# Antibody variants against ribosomal protein bS20

The target is small ribosomal subunit protein bS20 from an Acidobacteriota bacterium.

Target sequence (its residues carry no chain label below): MPNVKSAEKRMRQNVRRRSNNRRRRSEMRTEIKRFRQLLSDKKVDDARDVLKGVYSVIDRTAQHGVIHSNTAARYKSRLAKHLNESAS

Starting Fv, with heavy (HC) and light (LC) chains each numbered sequentially: VH: EVQLVQSGAEVKKPGASVKVSCKASGYTFTSNDMHWVRQAPGQGLEWIGGINPSNGDAFYRRKFQGRVTMTADTSTSTVYMELSSLRSEDTAVYYCARDDFIFDGVLDYWGQGTLVTVSS VL: DVQVTQSPSSLSASVGDRVTITCRSSQSVDYSKDDSGLSWYLHKPGKAPQLLIYEIDDLASGVPDRFSGSGSGTDFTLTISSLQPEDFATYYCQQHYGRSITFGQGTKVEIK

Co-folded model of the target and the binder:
Amino acid sequence: MPNVKSAEKRMRQNVRRRSNNRRRRSEMRTEIKRFRQLLSDKKVDDARDVLKGVYSVIDRTAQHGVIHSNTAARYKSRLAKHLNESAS
Amino acid sequence: EVQLVQSGAEVKKPGASVKVSCKASGYTFTSNDMHWVRQAPGQGLEWIGGINPSNGDAFYRRKFQGRVTMTADTSTSTVYMELSSLRSEDTAVYYCARDDFIFDGVLDYWGQGTLVTVSS
Amino acid sequence: DVQVTQSPSSLSASVGDRVTITCRSSQSVDYSKDDSGLSWYLHKPGKAPQLLIYEIDDLASGVPDRFSGSGSGTDFTLTISSLQPEDFATYYCQQHYGRSITFGQGTKVEIK
């Protein structure tokens, strides 16, 4: 029955997508936490140095549909604002 | 340390309004959204809405649209929630709660709560 | 609007018991077009709620490791591996969808 094979393929694709999404979200959270720790430690220059990389992970997470593009923009804006407030 | 200190208990009659304050300290006030959550006697937690204090952008649960107004005063680091046209079912403890500075919907610090009693 | 349902509504347990509370959402966290996530809170009478877990399985600062979260999609679980006297409270799951928040109805954990 062709519908059974199509359903099995969709099921395998869904499992792989859920696993990839969890991995991507975890990676994004790890990079954000690293940035937070640097600012908490008063290492503002180090935090500034990693910010572009954190943006890249957030953007990639959005490109894969794990977060919405509006959410990615909001997160990046909040990171930039926090860095600027720590630099003052 | 992060602290959210709310105004004191209020007793109101039906049809009146109440304005509850939440003063924040220990962090940069404009960095985090502030939310309001209530609990009526014998009931669970109910989200009312929130505000971005940096620009005053407020967002409300549909149930409260038209009866609630949230404002922020950056000079005093204080958020206000005003609920109008009070009914007896609005009797509740009202909490302010800070959102995470990156993620949405992660309420990491809470005020002590403000009891609002609406009685005839 | 996202709807969040907890099970059970209440339970009785003894100190040392393993406690499991489930949470079901009408909106998947894995396939949402908007940012979505699931958190767990503890609430005792006369006290403010306390964040326990965010992002499904991350422990909040200062929360003991007997608490754990799991789940995906629409189905989530809070587990207390060995219940302590201070753990008798009402527990809430909470999903956000963008900036909007929905709480479950709560699960009261009582001493047996």
């Amino acid at each position: 029955m062709p519908n059974v094979k199509s359903a099995e393929k969709r099921m395998r694709q869904n499992v792989r997508r859920r696993s990839n999404n969890r991995r991507r979200r975890s990676e994004m959270r790890t990079e954000i936490k690293r940035f937070r720790q640097l600012l908490s430690d008063k290492k503002v220059d180090d935090a500034r140095d990693v910010l572009k990389g954190v943006y890249s992970v957030i953007d990639r997470t959005a490109q894969h549909g794990v977060i919405h593009s509006n959410t990615a923009a909001r997160y990046k804006s909040r990171l930039a604002k926090h860095l600027n407030e720590s630099a003052s | 340390e992060v602290q959210l200190v709310q105004s004191g208990a209020e007793v109101k009659k039906p049809g009146a309004s109440v304005k509850v304050s939440c003063k924040a300290s220990g962090y940069t006030f404009t960095s985090n959204d502030m939310h309001w959550v209530r609990q009526a006697p014998g009931q669970g937690l109910e989200w009312i809405g929130g505000i971005n204090p940096s620009n005053g952008d407020a967002f409300y649960r549909r149930k409260f649209q038209g009866r609630v107004t949230m404002t922020a005063d950056t000079s005093t680091s204080t958020v206000y929630m005003e609920l109008s046209s009070l009914r007896s079912e609005d009797t509740a403890v009202y909490y302010c709660a800070r959102d995470d500075f990156i993620f949405d919907g992660v309420l990491d610090y809470w005020g002590q709560g403000t009891l609002v009693t609406v009685s005839s | 609007d996202v709807q969040v349902t907890q099970s059970p509504s209440s339970l009785s347990a003894s100190v040392g018991d393993r406690v499991t509370i489930t949470c079901r959402s009408s909106q998947s966290v894995d396939y949402s077009k908007d940012d979505s996530g699931l958190s767990w809170y503890l609430h005792k009478p006369g006290k403010a709620p306390q964040l326990l877990i965010y992002e499904i399985d991350d422990l909040a600062s200062g929360v003991p490791d007997r608490f754990s979260g799991s789940g995906s999609g629409t189905d989530f679980t809070l587990t207390i591996s060995s219940l302590q006297p201070e753990d008798f409270a009402t527990y809430y799951c909470q999903q956000h969808y963008g900036r909007s928040i929905t709480f479950g109805q709560g699960t009261k954990v009582e001493i047996k």

All structures and binding outcomes here are computed predictions, not measurements.

## HC F103Y+D104P

What HC F103Y+D104P does to predicted binding is leave it about as is. In CDR-H3, HC Y103 keeps the phenylalanine's contacts with R29 and Y75 but loses I32, while HC P104 merely rests against R74, giving up salt bridges to R74 and R78. The antibody shifts and picks up other contacts, including LC S32 with the V66 backbone, which may compensate. The starting design remains the incumbent.

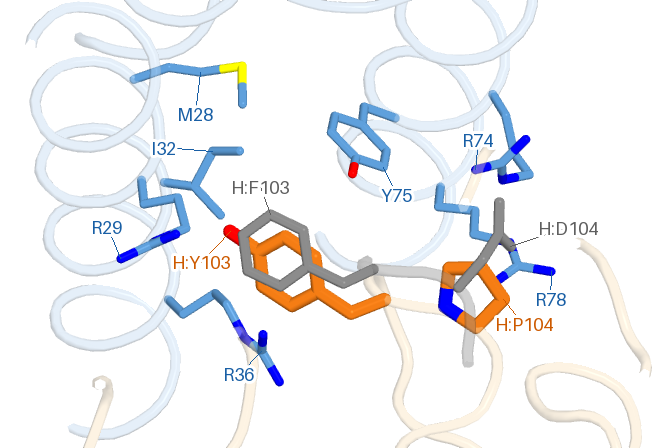
HC F103Y+D104P near R29, I32, R74, Y75 and R78, with old side chains gray, new ones orange and target residues blue. In every panel, a dashed line is a polar contact in that particular model; a bond that most other predictions lack is treated as absent in the text.

## LC D34L+Y54N

Against this target, LC D34L+Y54N is modelled as about as good a binder as the incumbent, which stays. In CDR-L1, LC L34 lies against I67 where the aspartate only grazed H68, and the previously idle framework position LC 54 now hydrogen bonds to R29. Losses elsewhere, including the HC D33 salt bridge to R78, may cancel those gains.

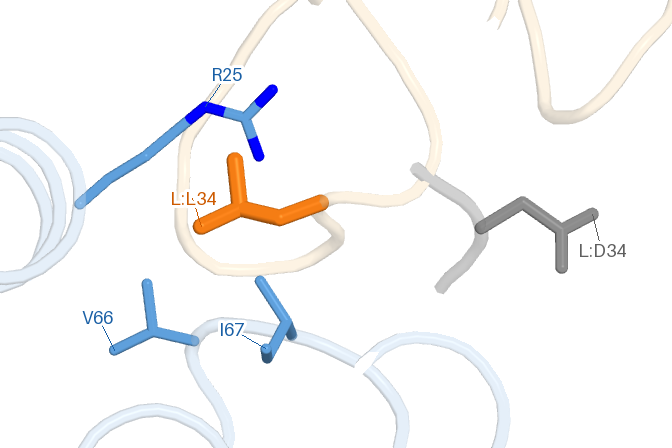
LC D34L near R25, V66 and I67, with the old binder overlaid on the new pose.

## LC D34G

Here LC D34G keeps predicted binding roughly steady. A glancing contact with H68 becomes a glancing contact with T71, suggesting the aspartate contributes little in this pose. The incumbent stays.

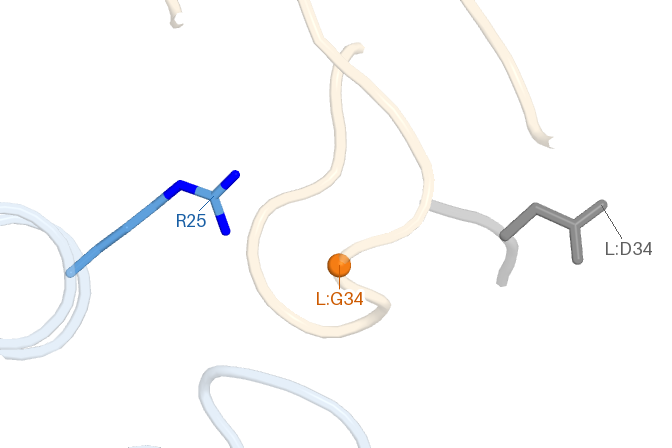
LC D34G and target R25, with the old binder overlaid on the new pose.

## HC D104P

The HC D104P variant is predicted to bind the target worse. Proline removes the carboxylate that pairs with R74 and R78 and restricts the loop's backbone. Either could matter, but the variant cannot be placed reliably enough to tell. It is dropped.

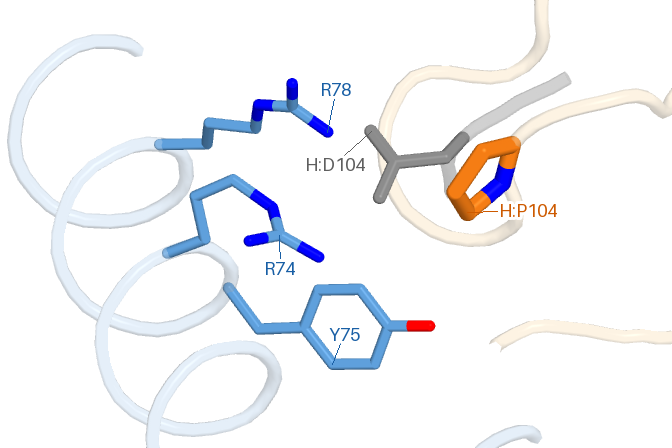
HC D104P beside R74, Y75 and R78.

## LC D58G

LC D58G makes predicted binding much stronger. This CDR-L2 position gives up a salt bridge to K33, and the glycine only brushes R29. The antibody resettles, bringing HC F101 against R78, HC I102 against R36 and the LC Y31 backbone into a hydrogen bond with that of H68. Perhaps the aspartate holds a less favorable pose, or glycine lets the loop relax. This variant becomes the incumbent.

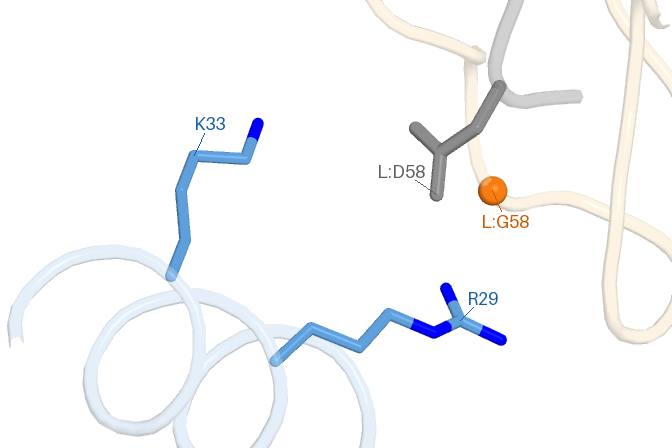
LC D58G beside R29 and K33.

## HC F101Y

The sequence containing HC F101Y is expected to bind about as tightly as the incumbent. The phenylalanine lies against R78, K81 and H82, whereas tyrosine contacts R36 and H82 and hydrogen bonds to both. That looks like an even trade, and the mutation is not kept.

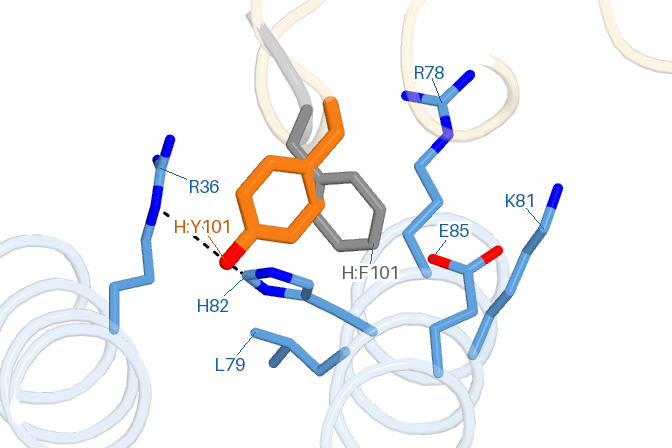
HC F101Y among R36, R78, K81 and H82.

## HC F101R+F103Y

What HC F101R+F103Y does to modelled binding is strengthen it. HC R101 stays against H82 and adds a salt bridge to E85, an acidic spot on a mostly basic surface. HC Y103 meets I32 and Y75 just as phenylalanine does. The new charge pair is a plausible explanation, but neither mutation is tested alone. Both enter the incumbent.

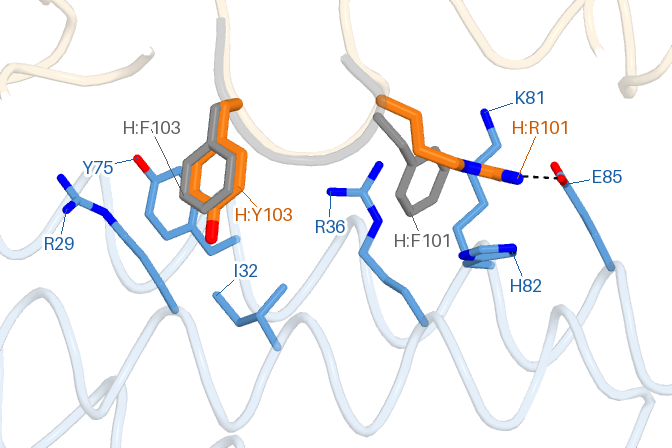
HC F101R+F103Y with I32, Y75, H82 and E85.

## HC Y103S

For this target, HC Y103S is a far worse predicted binder than the incumbent. Serine is probably too small to replace a ring that reaches both I32 and Y75, though no dependable complex emerges to confirm it. Tyrosine stays.

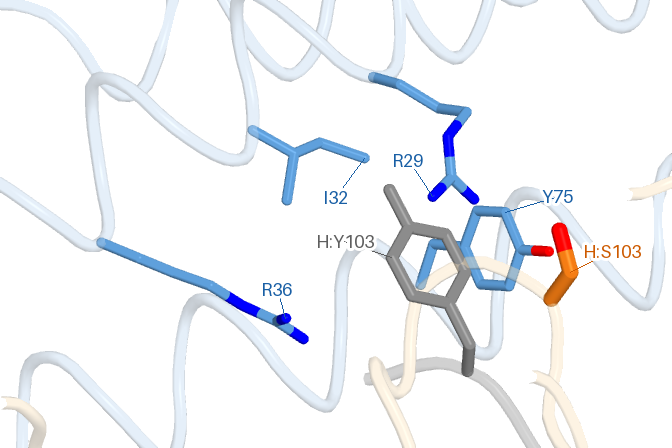
HC Y103S near I32 and Y75.

## HC D104P on the updated incumbent

Here HC D104P sharply lowers predicted binding. Proline touches R74, Y75 and R78 but cannot form the aspartate's salt bridges, and HC I102 loses its Y75 contact and its backbone hydrogen bond to R78. HC Y103 with HC P104 is tolerated in the starting background, where the pose shifts, so the cost apparently depends on the rest of the interface. Aspartate stays.

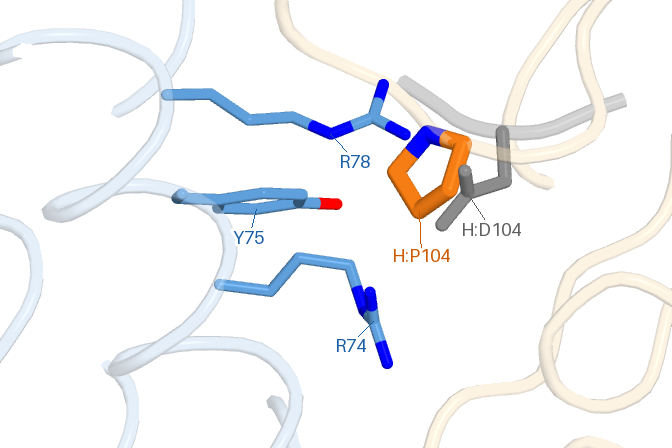
HC D104P with R74, Y75 and R78.

## HC D100W

The HC D100W variant is computed to bind far worse and is discarded. The aspartate forms a salt bridge with R36, which bulky, neutral tryptophan cannot do. With no trustworthy pose for the variant, lost charge pairing and crowding both remain possible causes.

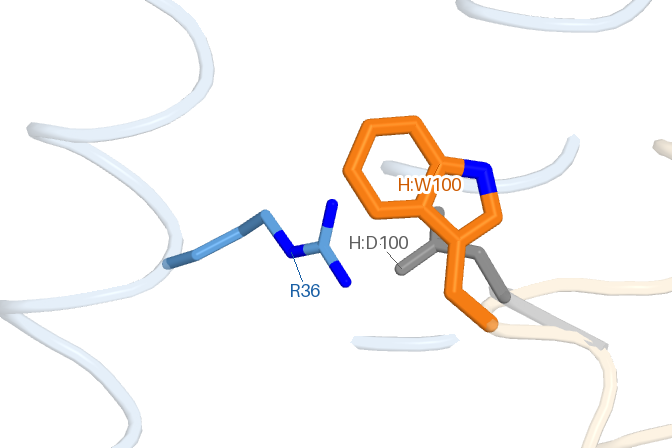
HC D100W beside R36, with the variant overlaid on the earlier design's pose.

## HC I102D

HC I102D makes predicted binding much weaker. Isoleucine nestles among R36, Y75, R78 and L79, with its backbone hydrogen bonded to R78. Aspartate gains a salt bridge to R36 but loses the other partners, and in the shifted pose HC Y103 leaves I32. Despite the nearby arginines, this spot seems to need nonpolar bulk. Isoleucine stays.

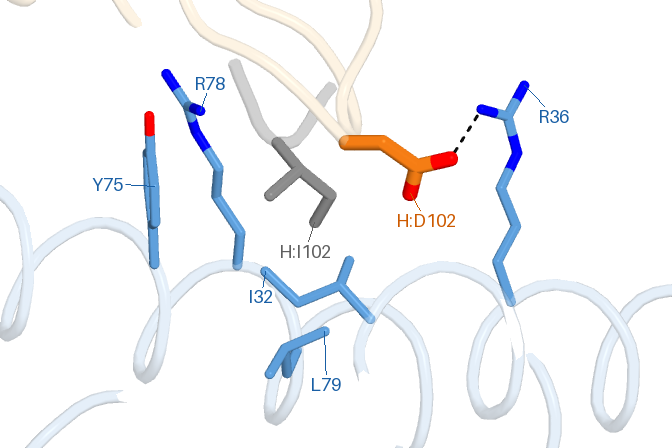
HC I102D among I32, R36, Y75, R78 and L79.

## HC I102M+D104Y

The sequence containing HC I102M+D104Y is expected to bind far more loosely. Flexible methionine replaces the branched isoleucine near Y75 and L79, and tyrosine removes the charge facing R74 and R78. The modelled placement is uncertain, and the blame cannot be divided between the mutations. Neither is kept.

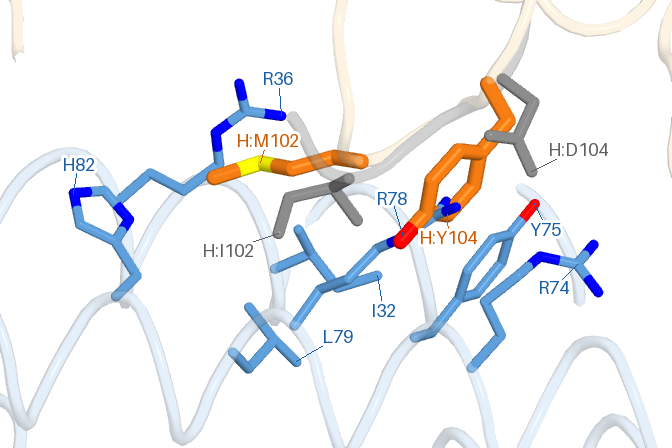
HC I102M+D104Y near R74, Y75, R78 and L79, overlaid on the earlier design's pose.

## LC Y31H+D34G

What LC Y31H+D34G does to predicted binding is improve it. LC H31 sits against I67 and H68, where tyrosine only skims H68. LC G34 gives up the aspartate's contacts with H68 and N70, keeps the backbone hydrogen bond to T71 and adds one to R74. Smaller residues may let CDR-L1 fit more closely. LC D34G alone is neutral in the starting design, so the gain could reflect the histidine, the combination or the changed background. Both join the incumbent.

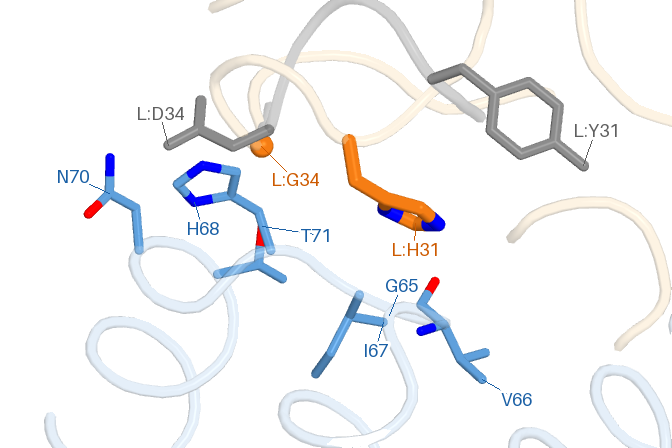
LC Y31H+D34G alongside I67, H68, N70 and T71.

## LC K33A+D57F

Against this target, LC K33A+D57F is a worse predicted binder than the incumbent. Alanine loses only the lysine's faint contacts with H68 and N70. LC F57 still touches R22 but forfeits salt bridges to R25 and R29, which looks the likelier cost, although the mutations are not separated. The pair is dropped.

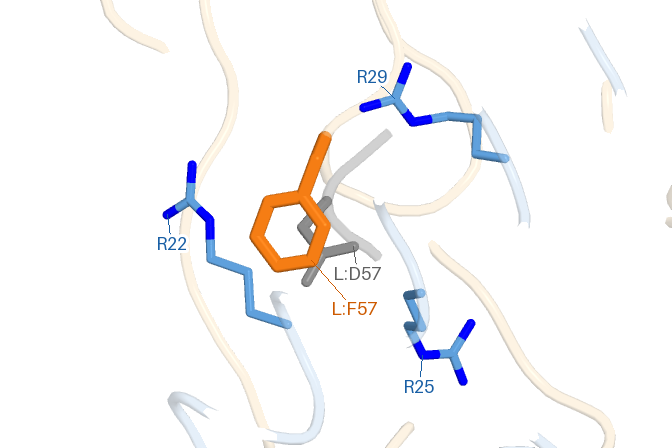
LC D57F facing R22, R25 and R29.

## HC R101G + LC S32F

Here HC R101G + LC S32F greatly lowers modelled binding. Glycine loses the arginine's hold on H82 and E85, and LC F32 finds no lasting partner where serine grazed H68. The pose moves, and HC I102 loses its packing against Y75 and R78. A large side chain at HC 101 may help seat the loop, but the LC mutation could contribute too. The incumbent stands.

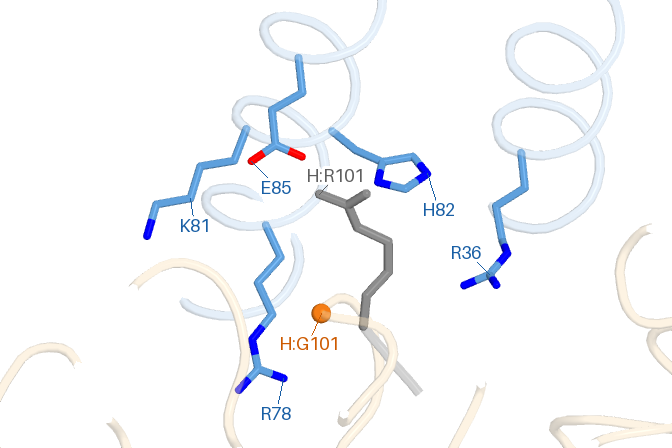
HC R101G near R78, H82 and E85.

## HC D99E

The HC D99E variant is predicted to bind better and becomes the incumbent. Neither aspartate nor glutamate makes a stable target contact from this CDR-H3 position. LC K33 settles against H68, but the contacts do not really explain the gain.

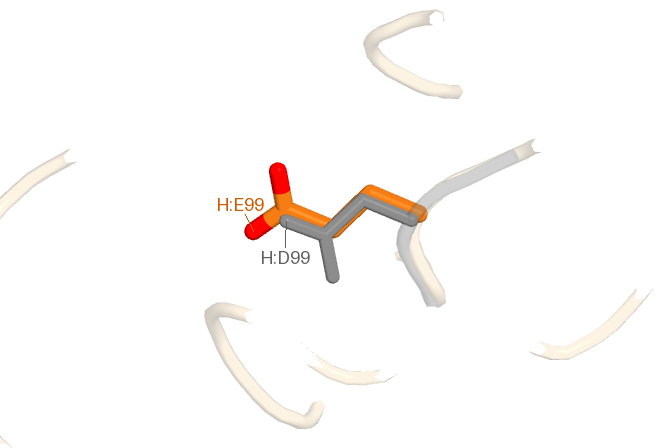
HC D99E, with no target residue close enough to draw.

## HC D100P

HC D100P makes predicted binding far weaker, and no reliable pose emerges. Like tryptophan, proline removes the charge that pairs with R36. Similar results from such different side chains suggest that the salt bridge matters, although proline may also distort the loop. Aspartate stays.

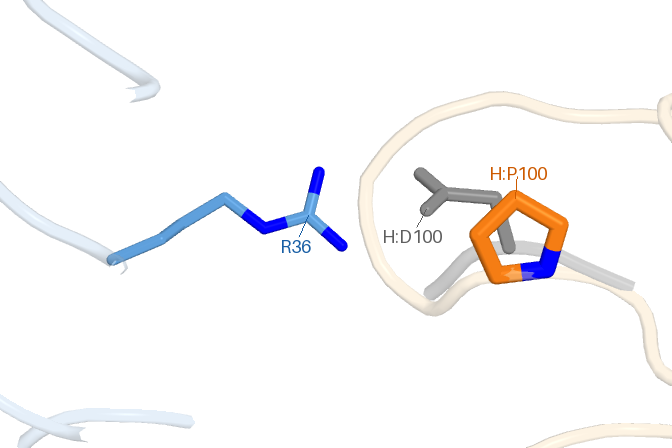
HC D100P beside R36, with the variant overlaid on the earlier design's pose.

## The best design and what the predictions favor

The best design carries HC D99E+F101R+F103Y and LC Y31H+D34G+D58G. It is predicted to bind far better than the start, with a confidently modelled interface.

Its sequence: VH: EVQLVQSGAEVKKPGASVKVSCKASGYTFTSNDMHWVRQAPGQGLEWIGGINPSNGDAFYRRKFQGRVTMTADTSTSTVYMELSSLRSEDTAVYYCAREDRIYDGVLDYWGQGTLVTVSS VL: DVQVTQSPSSLSASVGDRVTITCRSSQSVDHSKGDSGLSWYLHKPGKAPQLLIYEIDGLASGVPDRFSGSGSGTDFTLTISSLQPEDFATYYCQQHYGRSITFGQGTKVEIK

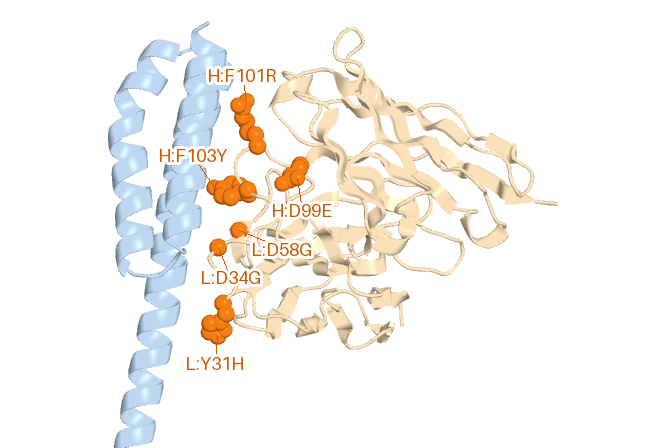
The whole final complex, with the target pale blue, the binder pale orange and side chains that differ from the start as orange spheres.

The predictions favor a CDR-H3 that meets these basic helices with a hydrophobic center flanked by acids. That means isoleucine at HC 102 against Y75 and L79, an aromatic ring at HC 103 against I32 and Y75, and aspartates at HC 100 for R36 and HC 104 for R74 and R78. HC 101 suits a large side chain against H82, with arginine also reaching E85. Glutamate is preferred at HC 99, for unclear reasons.

On the LC, the predictions favor aspartate at 57 facing R25 and R29, glycine at 58, and histidine at 31 together with glycine at 34 along the stretch from I67 to R74.

They argue against shrinking HC 103, putting an acid at HC 102, or replacing the HC 100 and HC 104 aspartates with proline or a bulky aromatic. Nor do they reward every salt bridge: HC I102D gains one and predicted binding falls sharply, while LC D58G loses one and it rises sharply.